Antibody variants against a Planctomycetales heavy-metal-associated domain

An arginine stands out on one strand of this site, flanked by two acidic residues and offering a binder both a positive charge and a long side chain to lean against. It belongs to the target, a heavy-metal-associated domain-containing protein from Planctomycetales. Every structure and binding outcome described here is computed, not measured.

Target sequence: MNQPVRLLVSAMLLTGWLVSTANAASPVKNASAIVVKDMHCATCAQKIAAKLYAVPAVLEVRADVKSNTAYIVPQSNKQVSPRALWEAVEAAGFEPVALNGPSGSFKSKPTK

Starting antibody Fv: VH: QVQLVQSGAEVKKPGASVKVSCKGSGYTFTDYKMHWVRQAPGQRLEWIGEILPDYGTTKYNQKFKGRVTLTVDISASTAYMELSSLRSEDTAVYYCARTDRRSGTPGGIWGQGTLVTVSS VL: DVVMTQSPLSLPVTPGEPASISCRSSQSLLEGKFVSFLNWYLQKPGQSPQLLIYGISLRASGVPDRFSGSGSGTDFTLKISRVEAEDVGVYYCMQESYDSTTFGQGTKVEIK

A model of the two together, with the target as the first chain:
Amino acid sequence: MNQPVRLLVSAMLLTGWLVSTANAASPVKNASAIVVKDMHCATCAQKIAAKLYAVPAVLEVRADVKSNTAYIVPQSNKQVSPRALWEAVEAAGFEPVALNGPSGSFKSKPTK
Amino acid sequence: QVQLVQSGAEVKKPGASVKVSCKGSGYTFTDYKMHWVRQAPGQRLEWIGEILPDYGTTKYNQKFKGRVTLTVDISASTAYMELSSLRSEDTAVYYCARTDRRSGTPGGIWGQGTLVTVSS
Amino acid sequence: DVVMTQSPLSLPVTPGEPASISCRSSQSLLEGKFVSFLNWYLQKPGQSPQLLIYGISLRASGVPDRFSGSGSGTDFTLKISRVEAEDVGVYYCMQESYDSTTFGQGTKVEIK
């Protein structure tokens, strides 16, 4: 039983890959992106982010006003409800346009 | 009910290393980021870095580049901050700080602090 | 690196009167790749810090409504509508950016 040594050589390549995928610029597995109409200022983004953070299983929200997009990183091995994300943006007083994530792509309020 | 309990005070000589522990209880340890913040006597709060426990990803304040390592032991629900090549200006109270449940903001919950004294 | 500048650094207050603390950032909350957040903390004498305000103006759980936050661009304000004896301590603003986090110098609030 010495596969660990052989796997460690492979893991060194995977470690490089994992470091790249876990890098600050790249979202982790099961990340979601929600496009929000008129999210163009810091205060707008902060109101939206605050509502998104209140959604169960949300770990981190990153807001890019240039693309009108909020990115949602889930808690490890959990999924975030696409409906809850959509409703959170509405509760902030903004209009969701599109949502893409592990549960699929939506151009209207998800049922779940 | 949610608590962060840190290891006790340390006295170190310049050039040594210190490893401060922070045990979380009353919550699911892997669901939240852990931040580390320090405060030298009479000085402002200073962010050291953060770790996502289950993902294992870290970010560090560039001021500490190469001297700080953040790790976790998930089975013990414990985060660690190790600072090497200690200098007298590293004398400070070191805090662990979990993100706020509702907002994800650093420092919704804080440990009690660990005084690290570096003196010759 | 972002520099956060607080004013005043010392604020003697009379209980029952309002208080106001200013925080200025060297960078807009929109400067980076992702929107940064502006937060406020109180460190009471002999205690660990506690979160007061997140996202410029949102009160953390359990924070009384006499605390309010406001601001835009690079200029932010924490207000206490009527100071109470329990409000003494050092107040910190903080800019939470994607890659780093920076605290202000602190404002020591004490009863005169």
């Amino acid at each position: 039983m010495n596969q660990p040594v052989r796997l460690l050589v492979s893991a060194m390549l995977l470690t490089g890959w994992l470091v790249s995928t876990a890098n600050a610029a790249s979202p982790v597995k099961n990340a979601s992106a929600i496009v929000v109409k008129d999210m163009h200022c810091a205060t707008c983004a902060q109101k939206i982010a605050a509502k998104l953070y209140a959604v169960p299983a949300v770990l981190e929200v990153r807001a890019d006003v240039k693309s009108n997009t909020a990115y949602i990183v889930p808690q490890s091995n959990k999924q975030v409800s696409p409906r809850a994300l959509w409703e959170a943006v509405e509760a902030a007083g903004f209009e969701p346009v599109a949502l893409n994530g592990p549960s699929g792509s939506f151009k209207s309020k998800p049922t779940k | 009910q949610v608590q962060l309990v840190q290891s006790g005070a340390e006295v170190k000589k310049p050039g040594a290393s210190v490893k401060v522990s922070c045990k979380g209880s009353g919550y699911t340890f892997t669901d939240y980021k852990m931040h580390w913040v320090r405060q030298a006597p009479g000085q402002r709060l200073e962010w050291i870095g953060e770790i996502l426990p289950d993902y294992g990803t870290t970010k560090y304040n560039q001021k500490f580049k190469g001297r700080v390592t953040l790790t976790v032991d998930i089975s013990a629900s414990t985060a660690y901050m190790e600072l090497s090549s200690l200098r007298s200006e590293d004398t400070a109270v070191y805090y662990c700080a979990r993100t706020d449940r509702r907002s994800g903001t650093p420092g919704g919950i804080w440990g009690q602090g660990t005084l690290v004294t570096v003196s010759s | 690196d972002v520099v956060m500048t607080q004013s005043p650094l010392s604020l003697p207050v009379t209980p029952g009167e309002p208080a106001s603390i200013s925080c200025r950032s060297s960078q807009s909350l929109l400067e980076g790749k992702f929107v940064s957040f502006l937060n406020w903390y109180l460190q009471k004498p002999g205690q660990s810090p506690q979160l007061l305000i997140y996202g410029i103006s949102l009160r953390a759980s359990g924070v009384p409504d006499r605390f309010s936050g406001s601001g835009s661009g690079t200029d932010f304000t924490l207000k206490i509508s009527r100071v109470e004896a329990e409000d003494v301590g050092v107040y910190y603003c903080m800019q939470e950016s994607y890659d780093s986090t920076t605290f202000g110098q602190g404002t020591k609030v004490e009863i005169k």

HC and LC mark residues of the antibody's heavy and light chains, and unmarked residues belong to the target. Numbering runs sequentially along each chain.

At the start, LC F34 and LC Y98 rest against that arginine, R62, while the backbone of LC V35 hydrogen-bonds to that of A63. Their neighbor LC F37 meets a helix at Q46 and A49. HC L52 and HC Y55 cover L59, and salt bridges join HC K33 to E60 and HC D31 to K78.

The first variant, LC Y98D, leaves predicted affinity about the same. The CDR-L3 tyrosine touches and hydrogen-bonds to both R62 and A24, whereas aspartate finds no lasting partner despite the nearby positive charge. New contacts elsewhere, including a backbone hydrogen bond from LC G32 to K66, may offset the loss. The starting design stays.

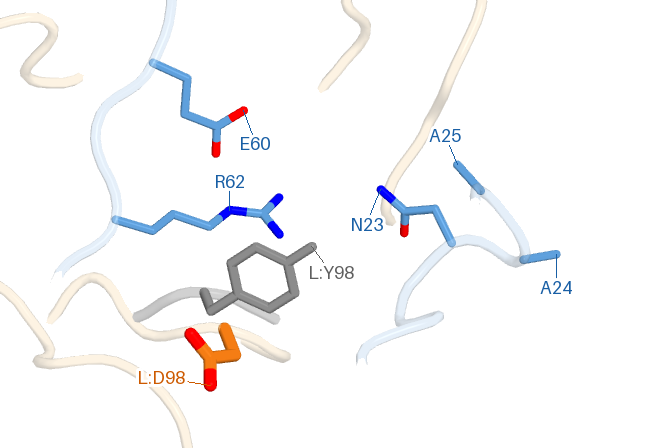
LC Y98D near N23, A24, A25, E60 and R62, with the old side chain gray, the new one orange and target residues blue. Throughout, dashed lines are the polar contacts of just the one model drawn; the text goes by what most predictions agree on, which may be fewer bonds.

With LC L29I, LC L30E and LC F37W together in CDR-L1, predicted affinity rises. Isoleucine keeps the contact with A42. Glutamate gives up V65 but hydrogen-bonds to the A42 backbone, while its own backbone bonds to K66. The broader tryptophan ring covers A45 as well as Q46 and A49, plausibly because small alanines leave the helix surface accessible. No single mutation can take the credit, and all three carry forward.

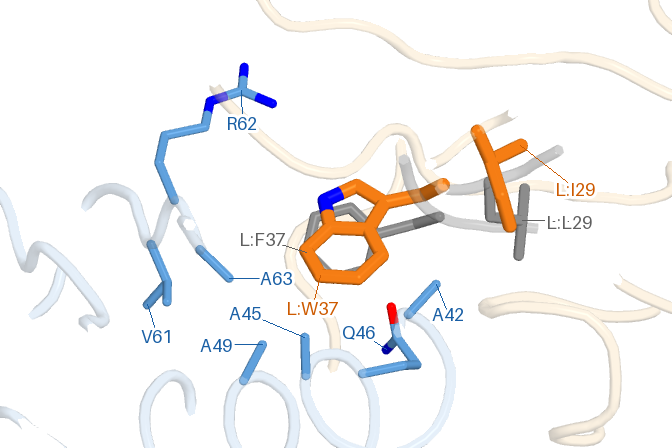
LC F37W and LC L29I with A42, A45, Q46, A49 and R62.

LC E96K makes a poorer predicted binder and is dropped. Neither side chain at this CDR-L3 position holds a steady target contact, but LC W37 trades A45 for Y53. Charge acts at a distance, so a positive residue here may be unwelcome near R62.

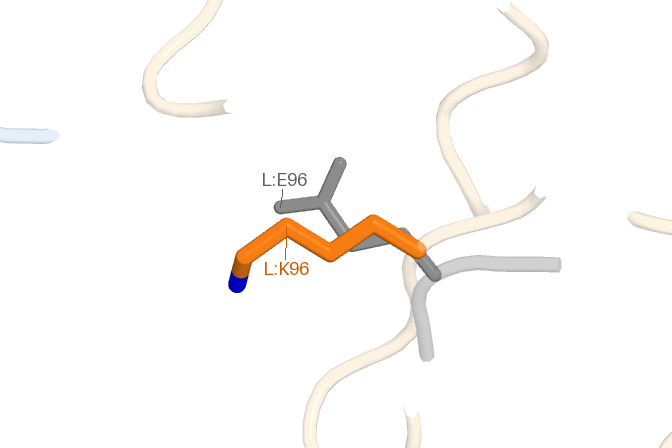
LC E96K, with no target residue close enough to be drawn.

With LC E31Y, predicted affinity falls sharply. Both residues only graze K66 from CDR-L1, so the contacts do not explain the loss. Glutamate stays.

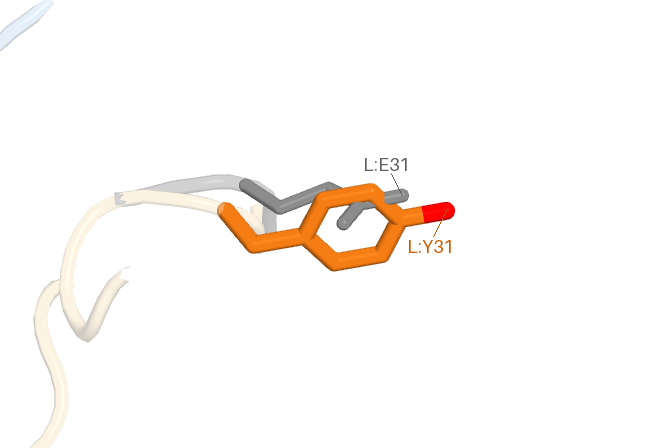
LC E31Y, with no target residue near enough to appear.

Combining HC L52F, HC Y55D and LC G32S lowers predicted affinity. In CDR-H2, phenylalanine adds Q75 to its position's contact with L59. Aspartate hydrogen-bonds to S76 but loses the tyrosine's packing against L59 and V73 and its bond to the P74 backbone. In CDR-L1, serine loses the glycine's backbone bond to K66, and the antibody shifts on the target. Stripping a ring from a hydrophobic patch is a plausible cost, though the effects cannot be separated. None is kept.

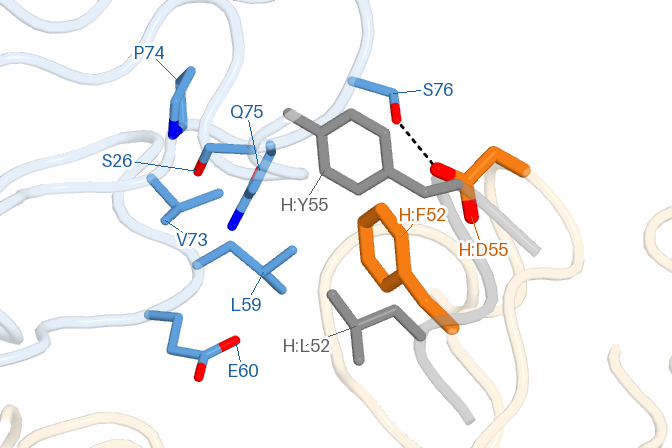
HC Y55D and HC L52F with L59, V73, P74, Q75 and S76.

Next is LC L58N, a poorer predicted binder than the best design so far. The CDR-L2 leucine lies against Q46, while the more polar asparagine makes no persistent contact. This suggests that even a glutamine offers useful packing surface, and leucine remains.

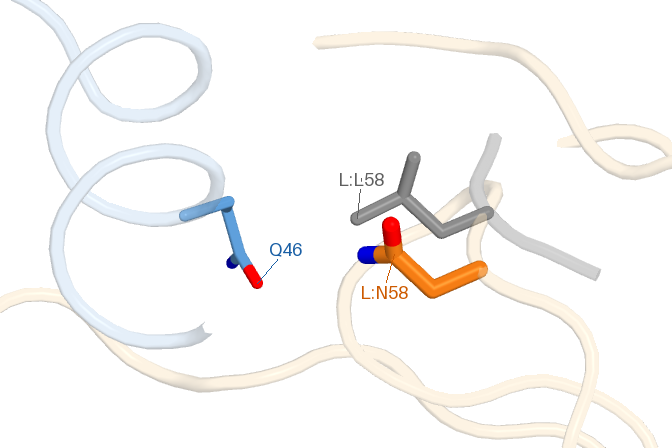
LC L58N beside Q46.

HC L52T raises predicted affinity and joins the best design so far. Leucine sits against L59, which the smaller threonine only brushes, but elsewhere LC E96 gains a salt bridge to R62. Less bulk in CDR-H2 may let that pair form. This reading also fits the phenylalanine variant and the cost of reversing the charge of LC E96.

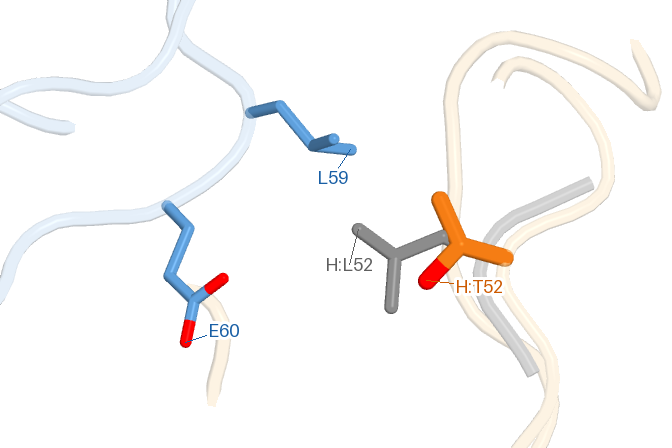
HC L52T beside L59 and E60.

The variant carrying HC D31Q, HC S103I and LC V35L is a far poorer predicted binder. Neutral glutamine in CDR-H1 still touches Q75 but loses the salt bridge to K78. Isoleucine in CDR-H3 gains a backbone hydrogen bond to Y53. Leucine keeps the backbone pairing with A63 but leaves V65 to press on Q46 and A63. The pose moves, and LC E30 loses C41 and its bond to A42. Lost charge pairing or crowding under CDR-L1 could be responsible, and all three are discarded.

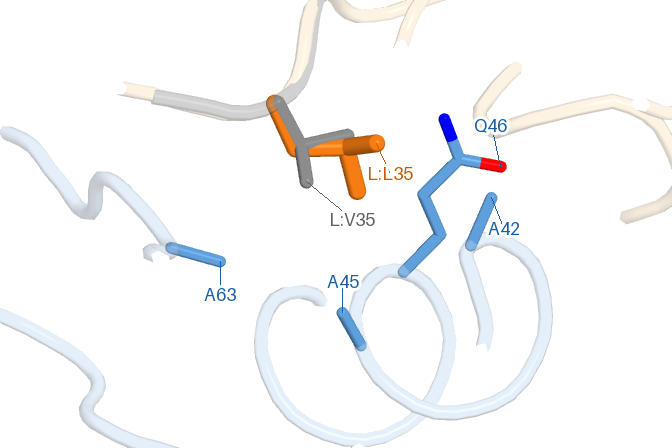
LC V35L with A42, A45, Q46 and A63, the old binder laid onto the new pose.

When HC R102Y, HC S103P and LC K33L enter together, predicted affinity falls. In CDR-H3, tyrosine settles against Y53, which arginine only skims, and proline stays as peripheral as serine. In CDR-L1, leucine cannot keep the lysine's salt bridge to D64, and LC F34 also loses D64. Those losses may outweigh the added aromatic contact, but no mutation is isolated. The set is dropped.

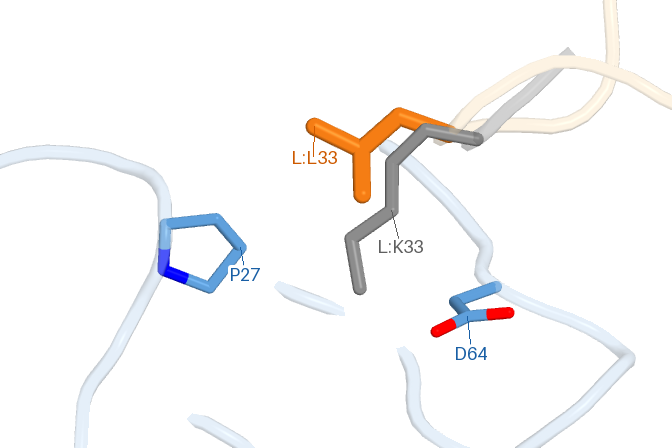
LC K33L with P27 and D64.

LC G55T gives a poorer predicted binder. Glycine in CDR-L2 hardly reaches Q46, whereas threonine lies against it and adds a backbone hydrogen bond, and LC S57 bonds to it too. These gains do not explain the result, although the loop may need a backbone shape that glycine adopts more easily. Glycine is retained.

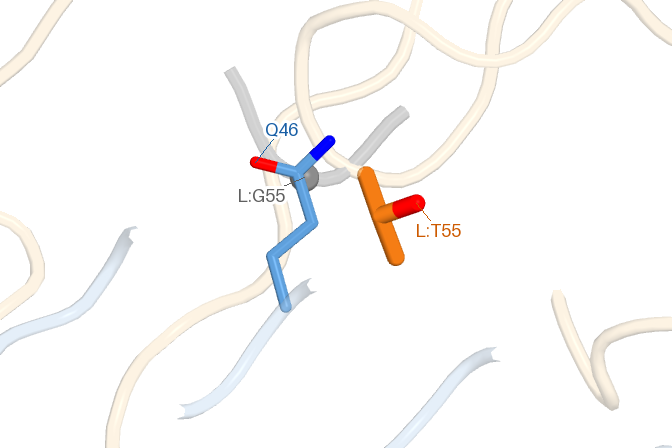
LC G55T beside Q46.

After LC S97D, predicted affinity is essentially unchanged, and serine stays. This CDR-L3 serine lies at the fringe of R62, and aspartate makes no steady contact. An acid near an arginine does not guarantee a salt bridge.

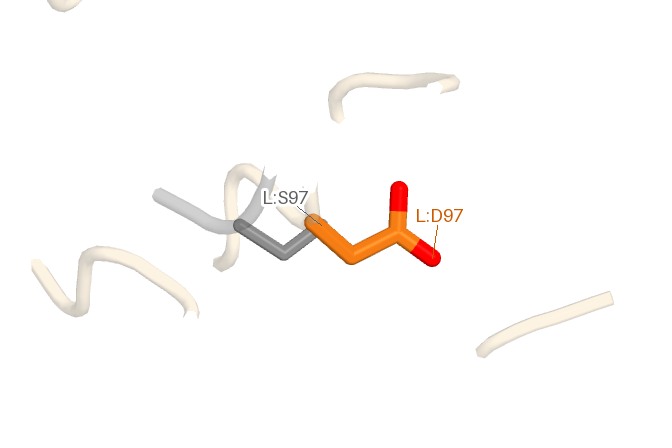
LC S97D, with no target residue within drawing distance.

LC K33P lowers predicted affinity and is set aside. The salt bridge to D64 disappears, as does the backbone bond from LC E30 to K66. Proline removes the charge and restricts the backbone, and either change could unsettle CDR-L1.

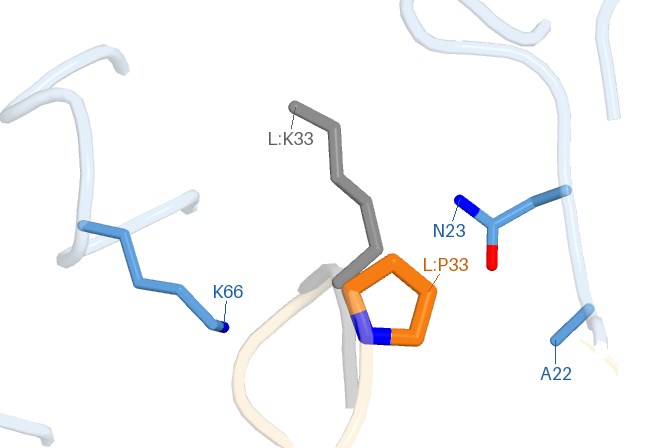
LC K33P with A22, N23 and K66, the old binder overlaid on the new pose.

At the same position, LC K33E leaves predicted affinity about level. Glutamate exchanges the D64 salt bridge for one with R6, and LC F34 picks up V9. Alongside the leucine and proline variants, this suggests that having a charged partner matters more here than the sign of the charge. Lysine stays.

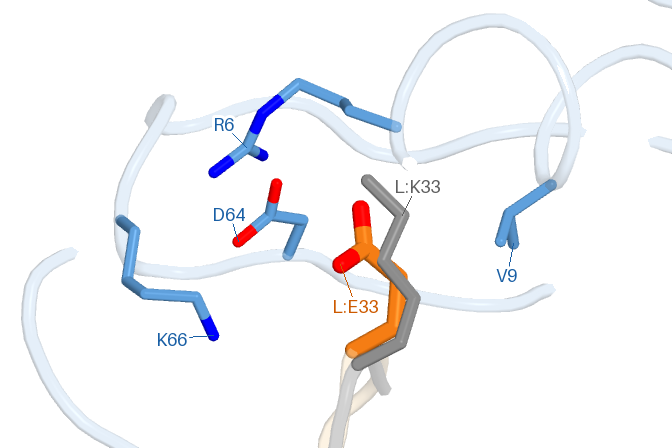
LC K33E with R6, V9, D64 and K66, the old binder overlaid on the new pose.

With HC D54G, predicted affinity rises, and the mutation is kept. In the best design so far, the aspartate simply rests against S76, while glycine hydrogen-bonds to it through the backbone. Added flexibility may let CDR-H2 turn to make that bond.

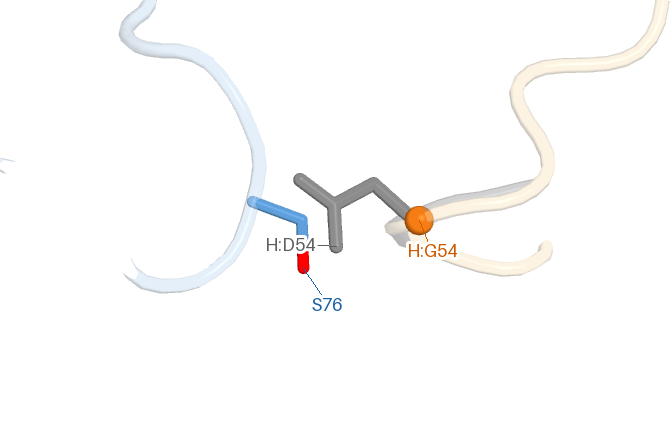
HC D54G beside S76, the old binder laid onto the new pose.

The best design overall carries LC L29I, LC L30E, LC F37W, HC L52T and HC D54G. It is a far better predicted binder than the start, and its interface is modelled with confidence.

Final sequence: VH: QVQLVQSGAEVKKPGASVKVSCKGSGYTFTDYKMHWVRQAPGQRLEWIGEITPGYGTTKYNQKFKGRVTLTVDISASTAYMELSSLRSEDTAVYYCARTDRRSGTPGGIWGQGTLVTVSS VL: DVVMTQSPLSLPVTPGEPASISCRSSQSIEEGKFVSWLNWYLQKPGQSPQLLIYGISLRASGVPDRFSGSGSGTDFTLKISRVEAEDVGVYYCMQESYDSTTFGQGTKVEIK

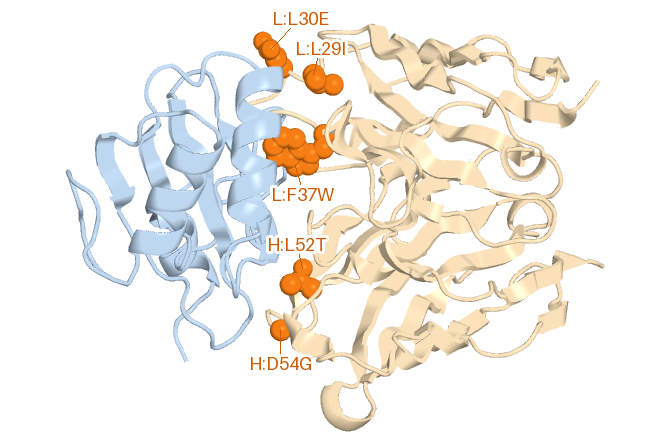
The final complex, with the target pale blue, the binder pale orange and side chains that differ from the start as orange spheres.

The predictions favor a binder whose CDR-L1 spans helix and strand. That means aromatic rings at LC 34 and LC 37, compact hydrophobic residues at LC 29 and LC 35, glutamate at LC 30, and backbone hydrogen bonds to A63 and K66, though several of these are tested only in groups or not at all. LC L58 supplies packing against Q46. In CDR-H2, they favor small residues at HC 52 and HC 54 beside a tyrosine at HC 55 that covers L59 and V73.

They also favor paired charges: LC E96 with R62, HC K33 with E60, HC D31 with K78, and either lysine with D64 or glutamate with R6 at LC 33. The changes to avoid are lysine at LC 96, proline at LC 33, asparagine at LC 58, threonine at LC 55 and especially tyrosine at LC 31, a position that matters in the predictions despite scarcely meeting the target.